User: The target is PqqD from Alphaproteobacteria, a peptide chaperone in pyrroloquinoline quinone biosynthesis. Where does this nanobody sit on it?

Target: MTALRERAVVSLRSVPSLPKHVRIQYDPLRQAFAVLSPEKIFWPNDVSLDILRRCDGRSTVGDIIAGLAADYEAEQEAVATDVIAFLQEWSDKLLVRL

Starting nanobody: EVQLVESGGGLVQPGGSLRLSCAASGFVLSFYDVHWVRQAPGKGLEWIGRITTRGTTNYAPSLKSLVTISRDNSKNTLYLQMNSLRAEDTATYYCVRASMMDGGGGFDHWGQGTTVTVSS

The predicted pose of the binder on its target:
């Protein structure tokens, strides 16, 4: 699958989505959301979950950054740095499609 | 550039108190779980505690009554308050950022540390 794949690079115009093999699922025993993939379970923090919920295949990364900056009352440039780094890492692990 | 810079270490007498600071730059501090760990001379790393993105704190059971972690988002700075210090608290103290991807065990950035010496 990945042997010939070039790295997808996050840009403000990217429109991220979750692949079908990746699911966000609430675990009532841990009272936390997990991200389930075929090979591993991840336990992202609340902000990363907010980012992932906005990866709907319709919003650009720029839209996601603006929404989070407003919701968290944070500087948009600083939020951009964190959101782009997060999405790049998840894309590199094939957990987010750009 | 992501940076974590600890400060506030030094020489303190037994029974004293000290507040360490961790100044964060290059990222929004409240977007990450952030931990304090320490390493006494010649020993392994010891986890002290953490503050979550929501501001919830958790501490090592042996230190729970002696330490407090807090965060000032307006200064992008994390604090560790330590009370009733003893010689065994002599260590280098690090603030450490957890990965957003897996906050349960993945540390992606470390500060350089600040040294606390508890001595009479």
């Amino acid at each position: 699958m990945t042997a010939l794949r070039e790295r997808a690079v996050v840009s403000l115009r990217s429109v991220p989505s979750l692949p079908k093999h990746v699911r966000i699922q609430y675990d009532p025993l841990r009272q936390a959301f997990a991200v389930l993939s075929p090979e591993k379970i991840f336990w992202p923090n609340d902000v990363s979950l907010d980012i992932l919920r906005r990866c709907d295949g319709r919003s650009t990364v720029g839209d996601i950054i603006a929404g989070l900056a407003a919701d968290y009352e944070a500087e948009q440039e600083a939020v951009a740095t964190d959101v782009i780094a997060f999405l790049q890492e998840w894309s590199d692990k094939l957990l987010v499609r750009l | 550039e992501v940076q974590l810079v600890e400060s506030g270490g030094g020489l303190v007498q037994p029974g004293g108190s000290l507040r360490l600071s961790c100044a964060a730059s290059g990222f929004v501090l409240s977007f990450y779980d952030v931990h304090w760990v320490r390493q006494a001379p010649g020993k392994g790393l010891e986890w002290i505690g953490r503050i979550t993105t929501r501001g919830t704190t958790n501490y090592a059971p042996s230190l729970k009554s002696l330490v407090t972690i807090s965060r000032d988002n307006s200064k992008n700075t994390l604090y560790l308050q330590m009370n009733s210090l003893r010689a065994e608290d002599t260590a280098t103290y690090y603030c450490v950022r957890a990965s957003m991807m897996d906050g349960g065990g993945g540390f992606d950035h470390w500060g350089q540390g600040t040294t606390v010496t508890v001595s009479s």

Advisor: On a largely helical surface including target V47, Y72, V79, D82, F86 and W90, bordered by strand residue F42 and the loop from W43 to N45. Numbering is sequential along each chain, without an antibody scheme. All structures and binding outcomes here are computed, and none has been measured.

User: Each design alters the best nanobody so far, the parent. How do F to H at position 31, S to R at 99 and D to F at 102 look for binding?

Advisor: Poor; predicted binding deteriorates sharply. In the parent, F31 in CDR1 rests against target V47, Y72, V79 and D82, while S99 and D102 in CDR3 make little contact. The variant has no reliable pose, so losing that aromatic packing is only a possible cause.

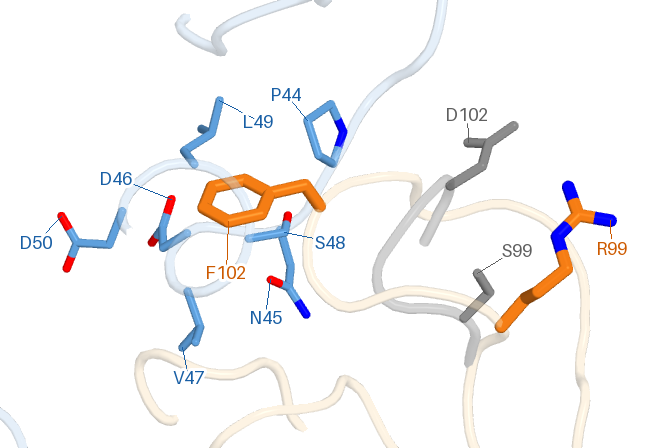
D to F at 102 and S to R at 99, overlaid on the parent's pose near target N45 and D46, with old side chains gray, new ones orange and target residues blue. Dashes in these pictures mark polar contacts in a single prediction; only those that persist from model to model count as bonds in the text.

User: What happens with S to V at position 30, R to M at 54 and M to S at 101?

Advisor: Predicted binding goes up, and this becomes the parent. V30 packs against target Y72, where serine only grazed V47. S101 trades methionine's packing for hydrogen bonds to target E89 and W90. Together these changes apparently outweigh losing the salt bridge from CDR2's R54 to target D46 and the backbone bond from G103 to target W43.

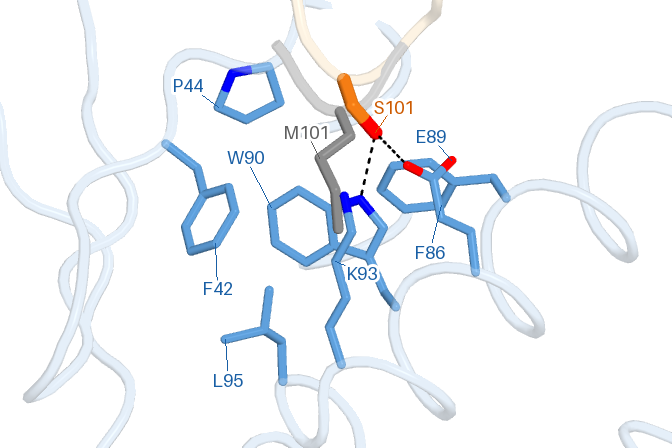
M to S at 101, near target F42, E89 and W90.

User: Are S to T at position 101 and G to P at 103 bad news?

Advisor: No, good news: modelled binding rises, and both carry forward. T101 keeps the hydrogen bonds and, with its extra methyl group, packs against target F42 and W90. P103 lies against target P44 and N45, where glycine only brushed W43. Proline may also stiffen CDR3.

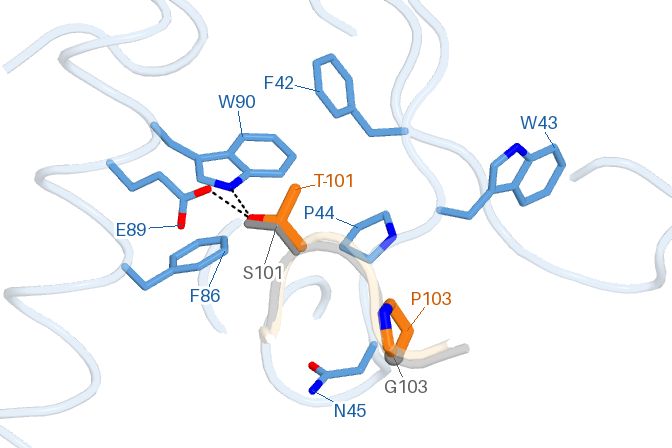
S to T at 101 and G to P at 103, near target F42, P44 and W90.

User: How do V to F at position 28, D to Y at 33 and M to R at 54 affect the bound state?

Advisor: It is predicted to be stabilised, making this the parent. In CDR1, F28 meets target A74 and V79, where valine met A78 and V79. Y33 packs against target N45, which aspartate hardly reached, and R54 regains its salt bridge to target D46. Any of these could contribute.

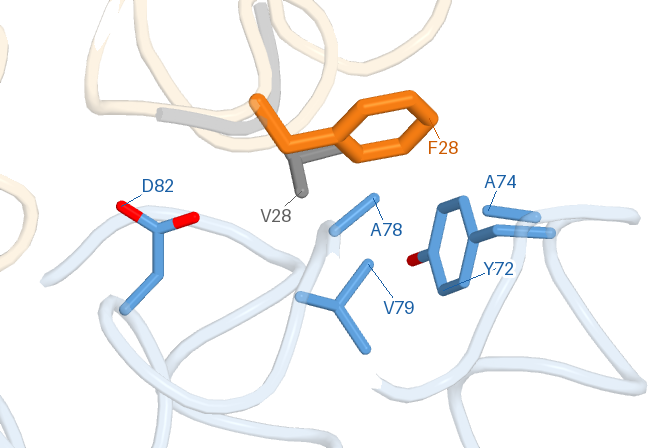
V to F at 28, near target A74, A78 and V79.

User: What is the expected outcome of F to H at position 31 and Y to N at 33?

Advisor: Greatly diminished predicted binding, with no dependable pose. Smaller, more polar side chains may fail to replace F31 in its largely hydrophobic patch and Y33 against target N45.

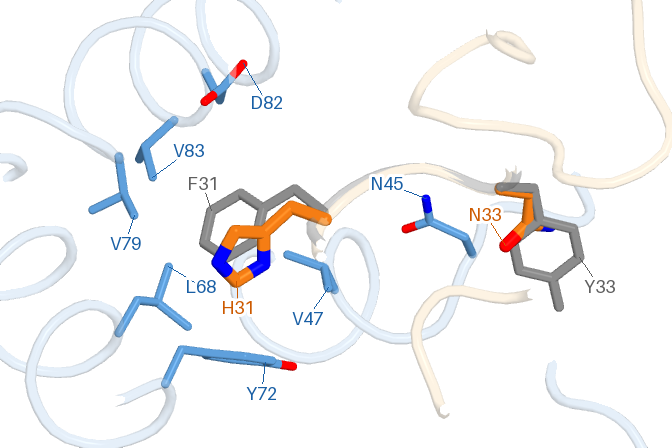
F to H at 31 and Y to N at 33, overlaid on the parent's pose near target N45, V47 and Y72.

User: How do G to Y at position 26, F to I at 28 and M to L at 100 look?

Advisor: Poor; modelled binding falls steeply, and the nanobody's placement is uncertain. The parent's G26 only skims target T81, but F28 packs against target A74 and V79, and M100 against V47 and F86. Branched leucine may fit less well than flexible methionine, though it is not tested alone.

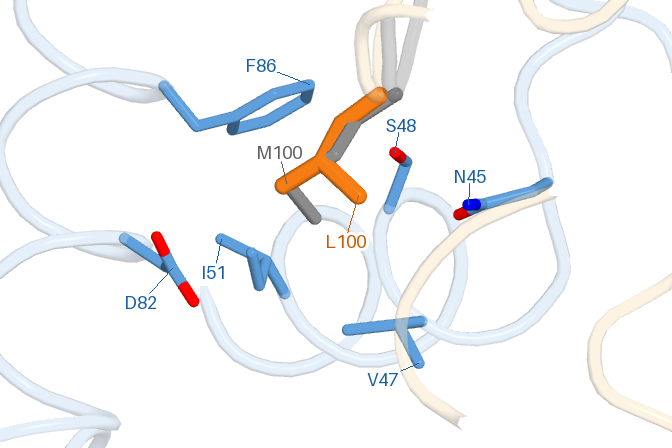
M to L at 100, near target V47, S48 and F86.

User: What happens with F to T at position 28, V to S at 30 and N to D at 58?

Advisor: Binding is predicted to go down. T28 adds a hydrogen bond to target D82 but gives up the ring's packing, and S30 loses contact with target Y72. Neither residue at 58 engages the target consistently.

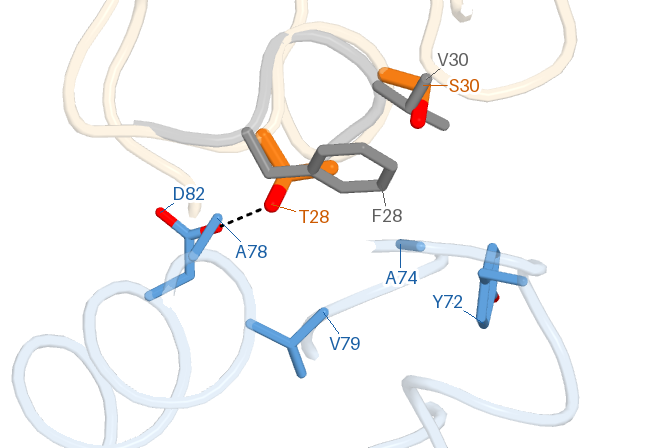
F to T at 28 and V to S at 30, near target Y72, V79 and D82.

User: Are F to T at position 28 and V to S at 30 bad news by themselves?

Advisor: Yes, predicted binding suffers, with the same contact changes, so the loss does not require the substitution at 58. A new hydrogen bond seems a poor exchange for hydrophobic contact with target Y72, A74 and V79.

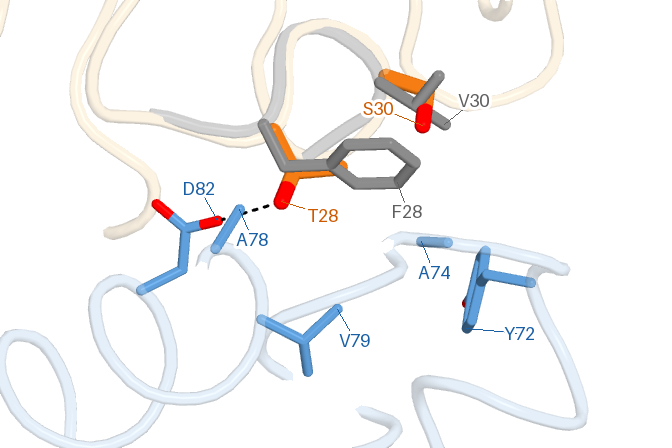
F to T at 28 and V to S at 30, beside target Y72, A74 and V79.

User: How do F to T at position 28 and T to K at 101 affect the bound state?

Advisor: It is strongly destabilised in the prediction. T28 again loses packing. K101 forms a salt bridge with target E89 but forfeits threonine's hydrogen bonds and its fit against target F42 and W90. A long, charged side chain may suit that aromatic corner poorly.

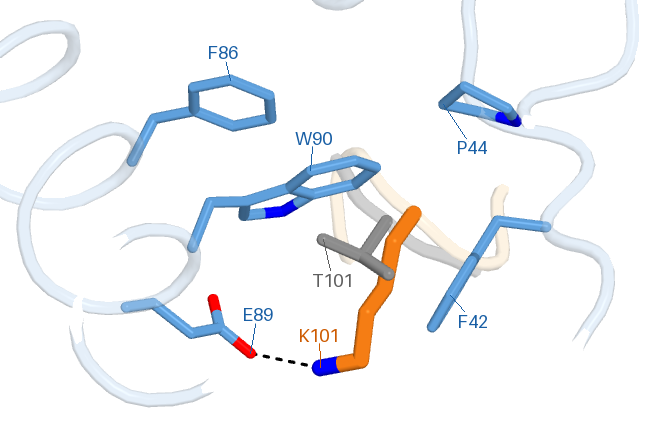
T to K at 101, near target F42, E89 and W90.

User: What should I expect from Y to I at position 32, Y to L at 33 and P to A at 103?

Advisor: Much weaker predicted binding, without a trustworthy pose. Isoleucine lacks the hydroxyl of Y32, which hydrogen-bonds to target D82. The other substitutions remove rings that rest on the target loop at P44 and N45, which may compound the loss.

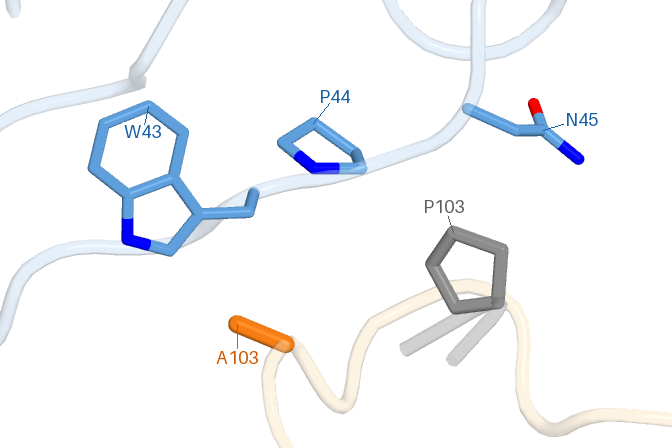
P to A at 103, overlaid on the parent's pose near target W43, P44 and N45.

User: How do Y to Q at position 33, R to D at 54 and M to L at 100 look?

Advisor: Poor; computed binding deteriorates greatly, and no clear pose emerges. Aspartate at 54 could repel target D46, arginine's former partner, while the packing supplied by Y33 and M100 may also be disturbed.

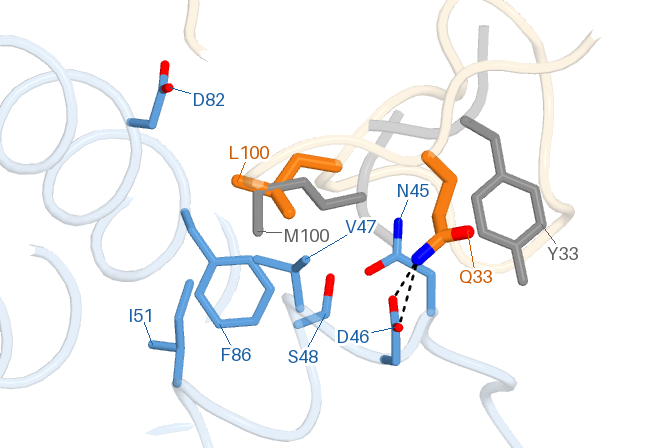
M to L at 100 and Y to Q at 33, near target N45, V47 and F86.

User: What happens with T to S at position 53, T to Y at 101 and P to N at 103?

Advisor: Predicted binding drops a long way. S53 trades packing against target N45 for hydrogen bonds to D46. Y101 still meets target F42 and W90 but loses the hydrogen bond to W90. N103 leaves target P44 and N45 and bonds to the backbone of I41 and W43. R54 even gains a salt bridge to target D50, so the contacts do not readily explain the drop.

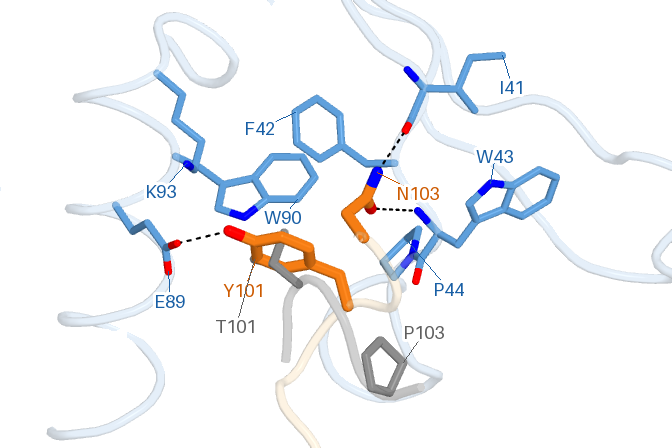
T to Y at 101 and P to N at 103, near target F42, W43 and W90.

User: Are F to W at position 27, F to A at 31 and M to K at 100 bad news?

Advisor: Yes, modelled binding suffers badly, leaving the pose unresolved. F27 only grazes target D82. Alanine removes the well-packed ring at 31, and lysine would bring a charge to methionine's place beside target V47 and F86, both plausible costs.

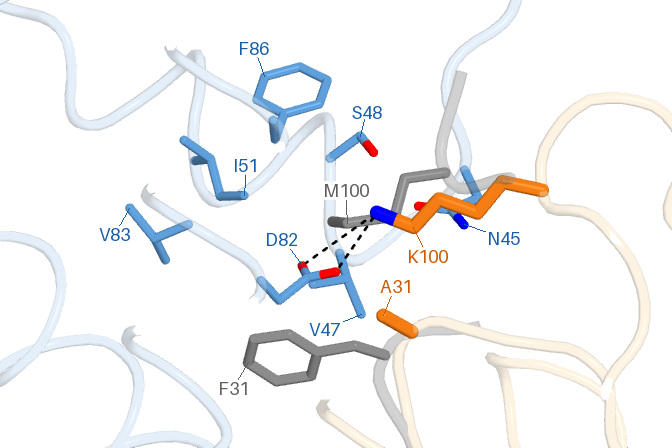
F to A at 31 and M to K at 100, near target V47, D82 and F86.

User: How do F to K at position 27, T to I at 53 and R to N at 54 affect the bound state?

Advisor: It is predicted to be severely destabilised, with no reliable placement. Asparagine cannot keep the salt bridge to target D46, and isoleucine may crowd target N45 and V47 where threonine fits. The role of K27 is unclear.

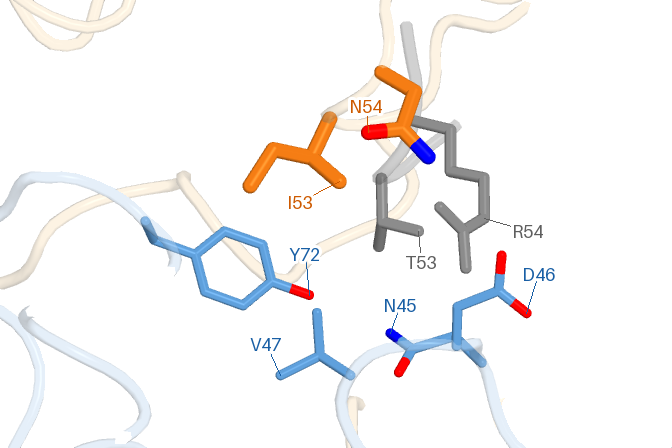
T to I at 53 and R to N at 54, overlaid on the parent's pose near target N45, D46 and V47.

User: What is expected from F to I at position 28, Y to D at 33 and T to S at 101?

Advisor: Diminished binding is expected. I28 keeps target V79 but meets A78 instead of A74, and D33 loses contact with target N45. S101 retains its hydrogen bonds but no longer reaches target F42. Reduced packing is a likely explanation.

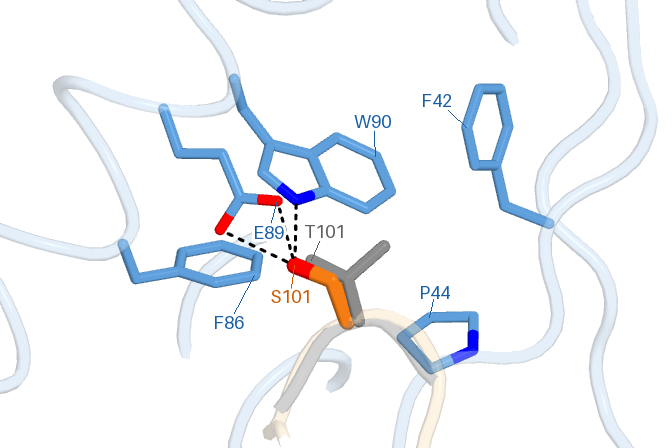
T to S at 101, near target F42, E89 and W90.

User: How do F to W at position 31 and M to Y at 100 look?

Advisor: Poor; predicted binding is far weaker, and the pose is uncertain. Both parent residues pack against target V47 and hydrogen-bond through their backbones to target N45. Bulkier rings may not fit that arrangement.

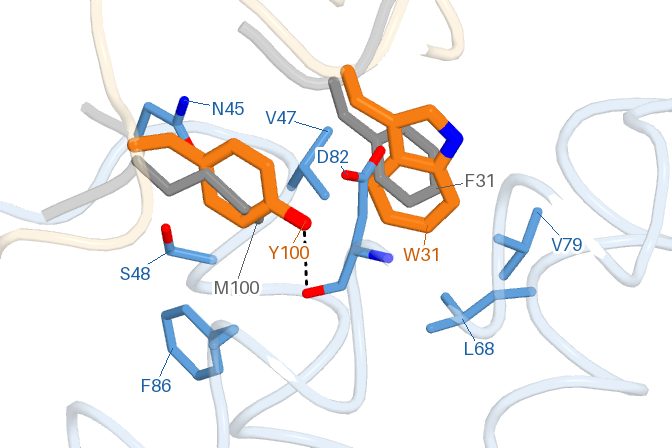
M to Y at 100 and F to W at 31, near target V47, V79 and F86.

User: What happens with F to N at position 31, R to S at 54 and P to G at 103?

Advisor: Computed binding falls sharply, with no dependable pose to inspect. The cost may come from jointly removing F31's hydrophobic ring, R54's charge beside target D46 and P103's fit against target P44 and N45.

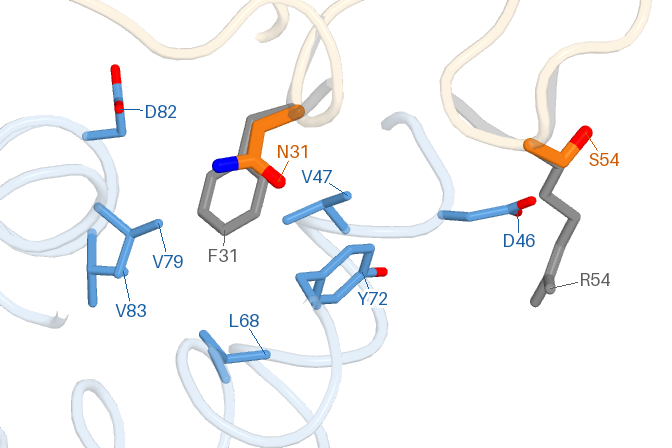
F to N at 31 and R to S at 54, overlaid on the parent's pose near target D46, V47 and Y72.

User: Which design is best overall?

Advisor: The fourth, predicted to bind far better than the start, with a confidently modelled interface. It carries V to F at position 28, S to V at 30, D to Y at 33, M to T at 101 and G to P at 103.

Its sequence: EVQLVESGGGLVQPGGSLRLSCAASGFFLVFYYVHWVRQAPGKGLEWIGRITTRGTTNYAPSLKSLVTISRDNSKNTLYLQMNSLRAEDTATYYCVRASMTDPGGGFDHWGQGTTVTVSS

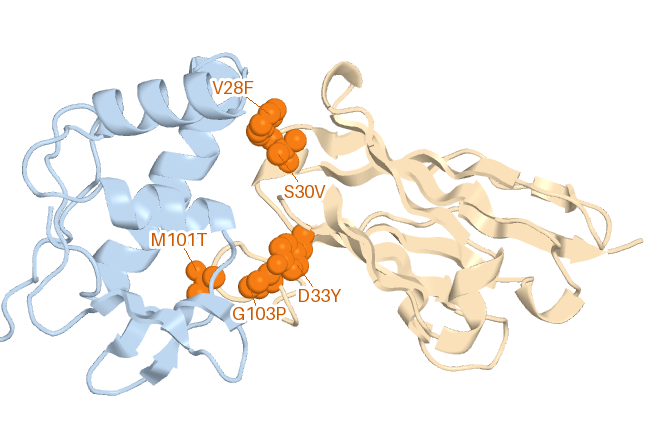
The whole complex, with the target pale blue, the binder pale orange and side chains that differ from the start as orange spheres.

User: What does this target want from a binder?

Advisor: Substitutions come in groups, so individual preferences are inferred. In CDR1, the predictions favor hydrophobic F28, V30 and F31 over the target patch around Y72 and V79, with Y32 hydrogen-bonding to target D82 and Y33 against target N45. In CDR2, they favor compact T53 and positive R54 near target D46, although one design improves without that salt bridge. In CDR3, they favor flexible, nonpolar M100 against target V47 and F86, T101 offering both hydroxyl and methyl to target E89, W90 and F42, and P103 on the target loop.

They argue against replacing F31 or M100, putting long or bulky side chains at 101, and trading close packing for extra polar contacts.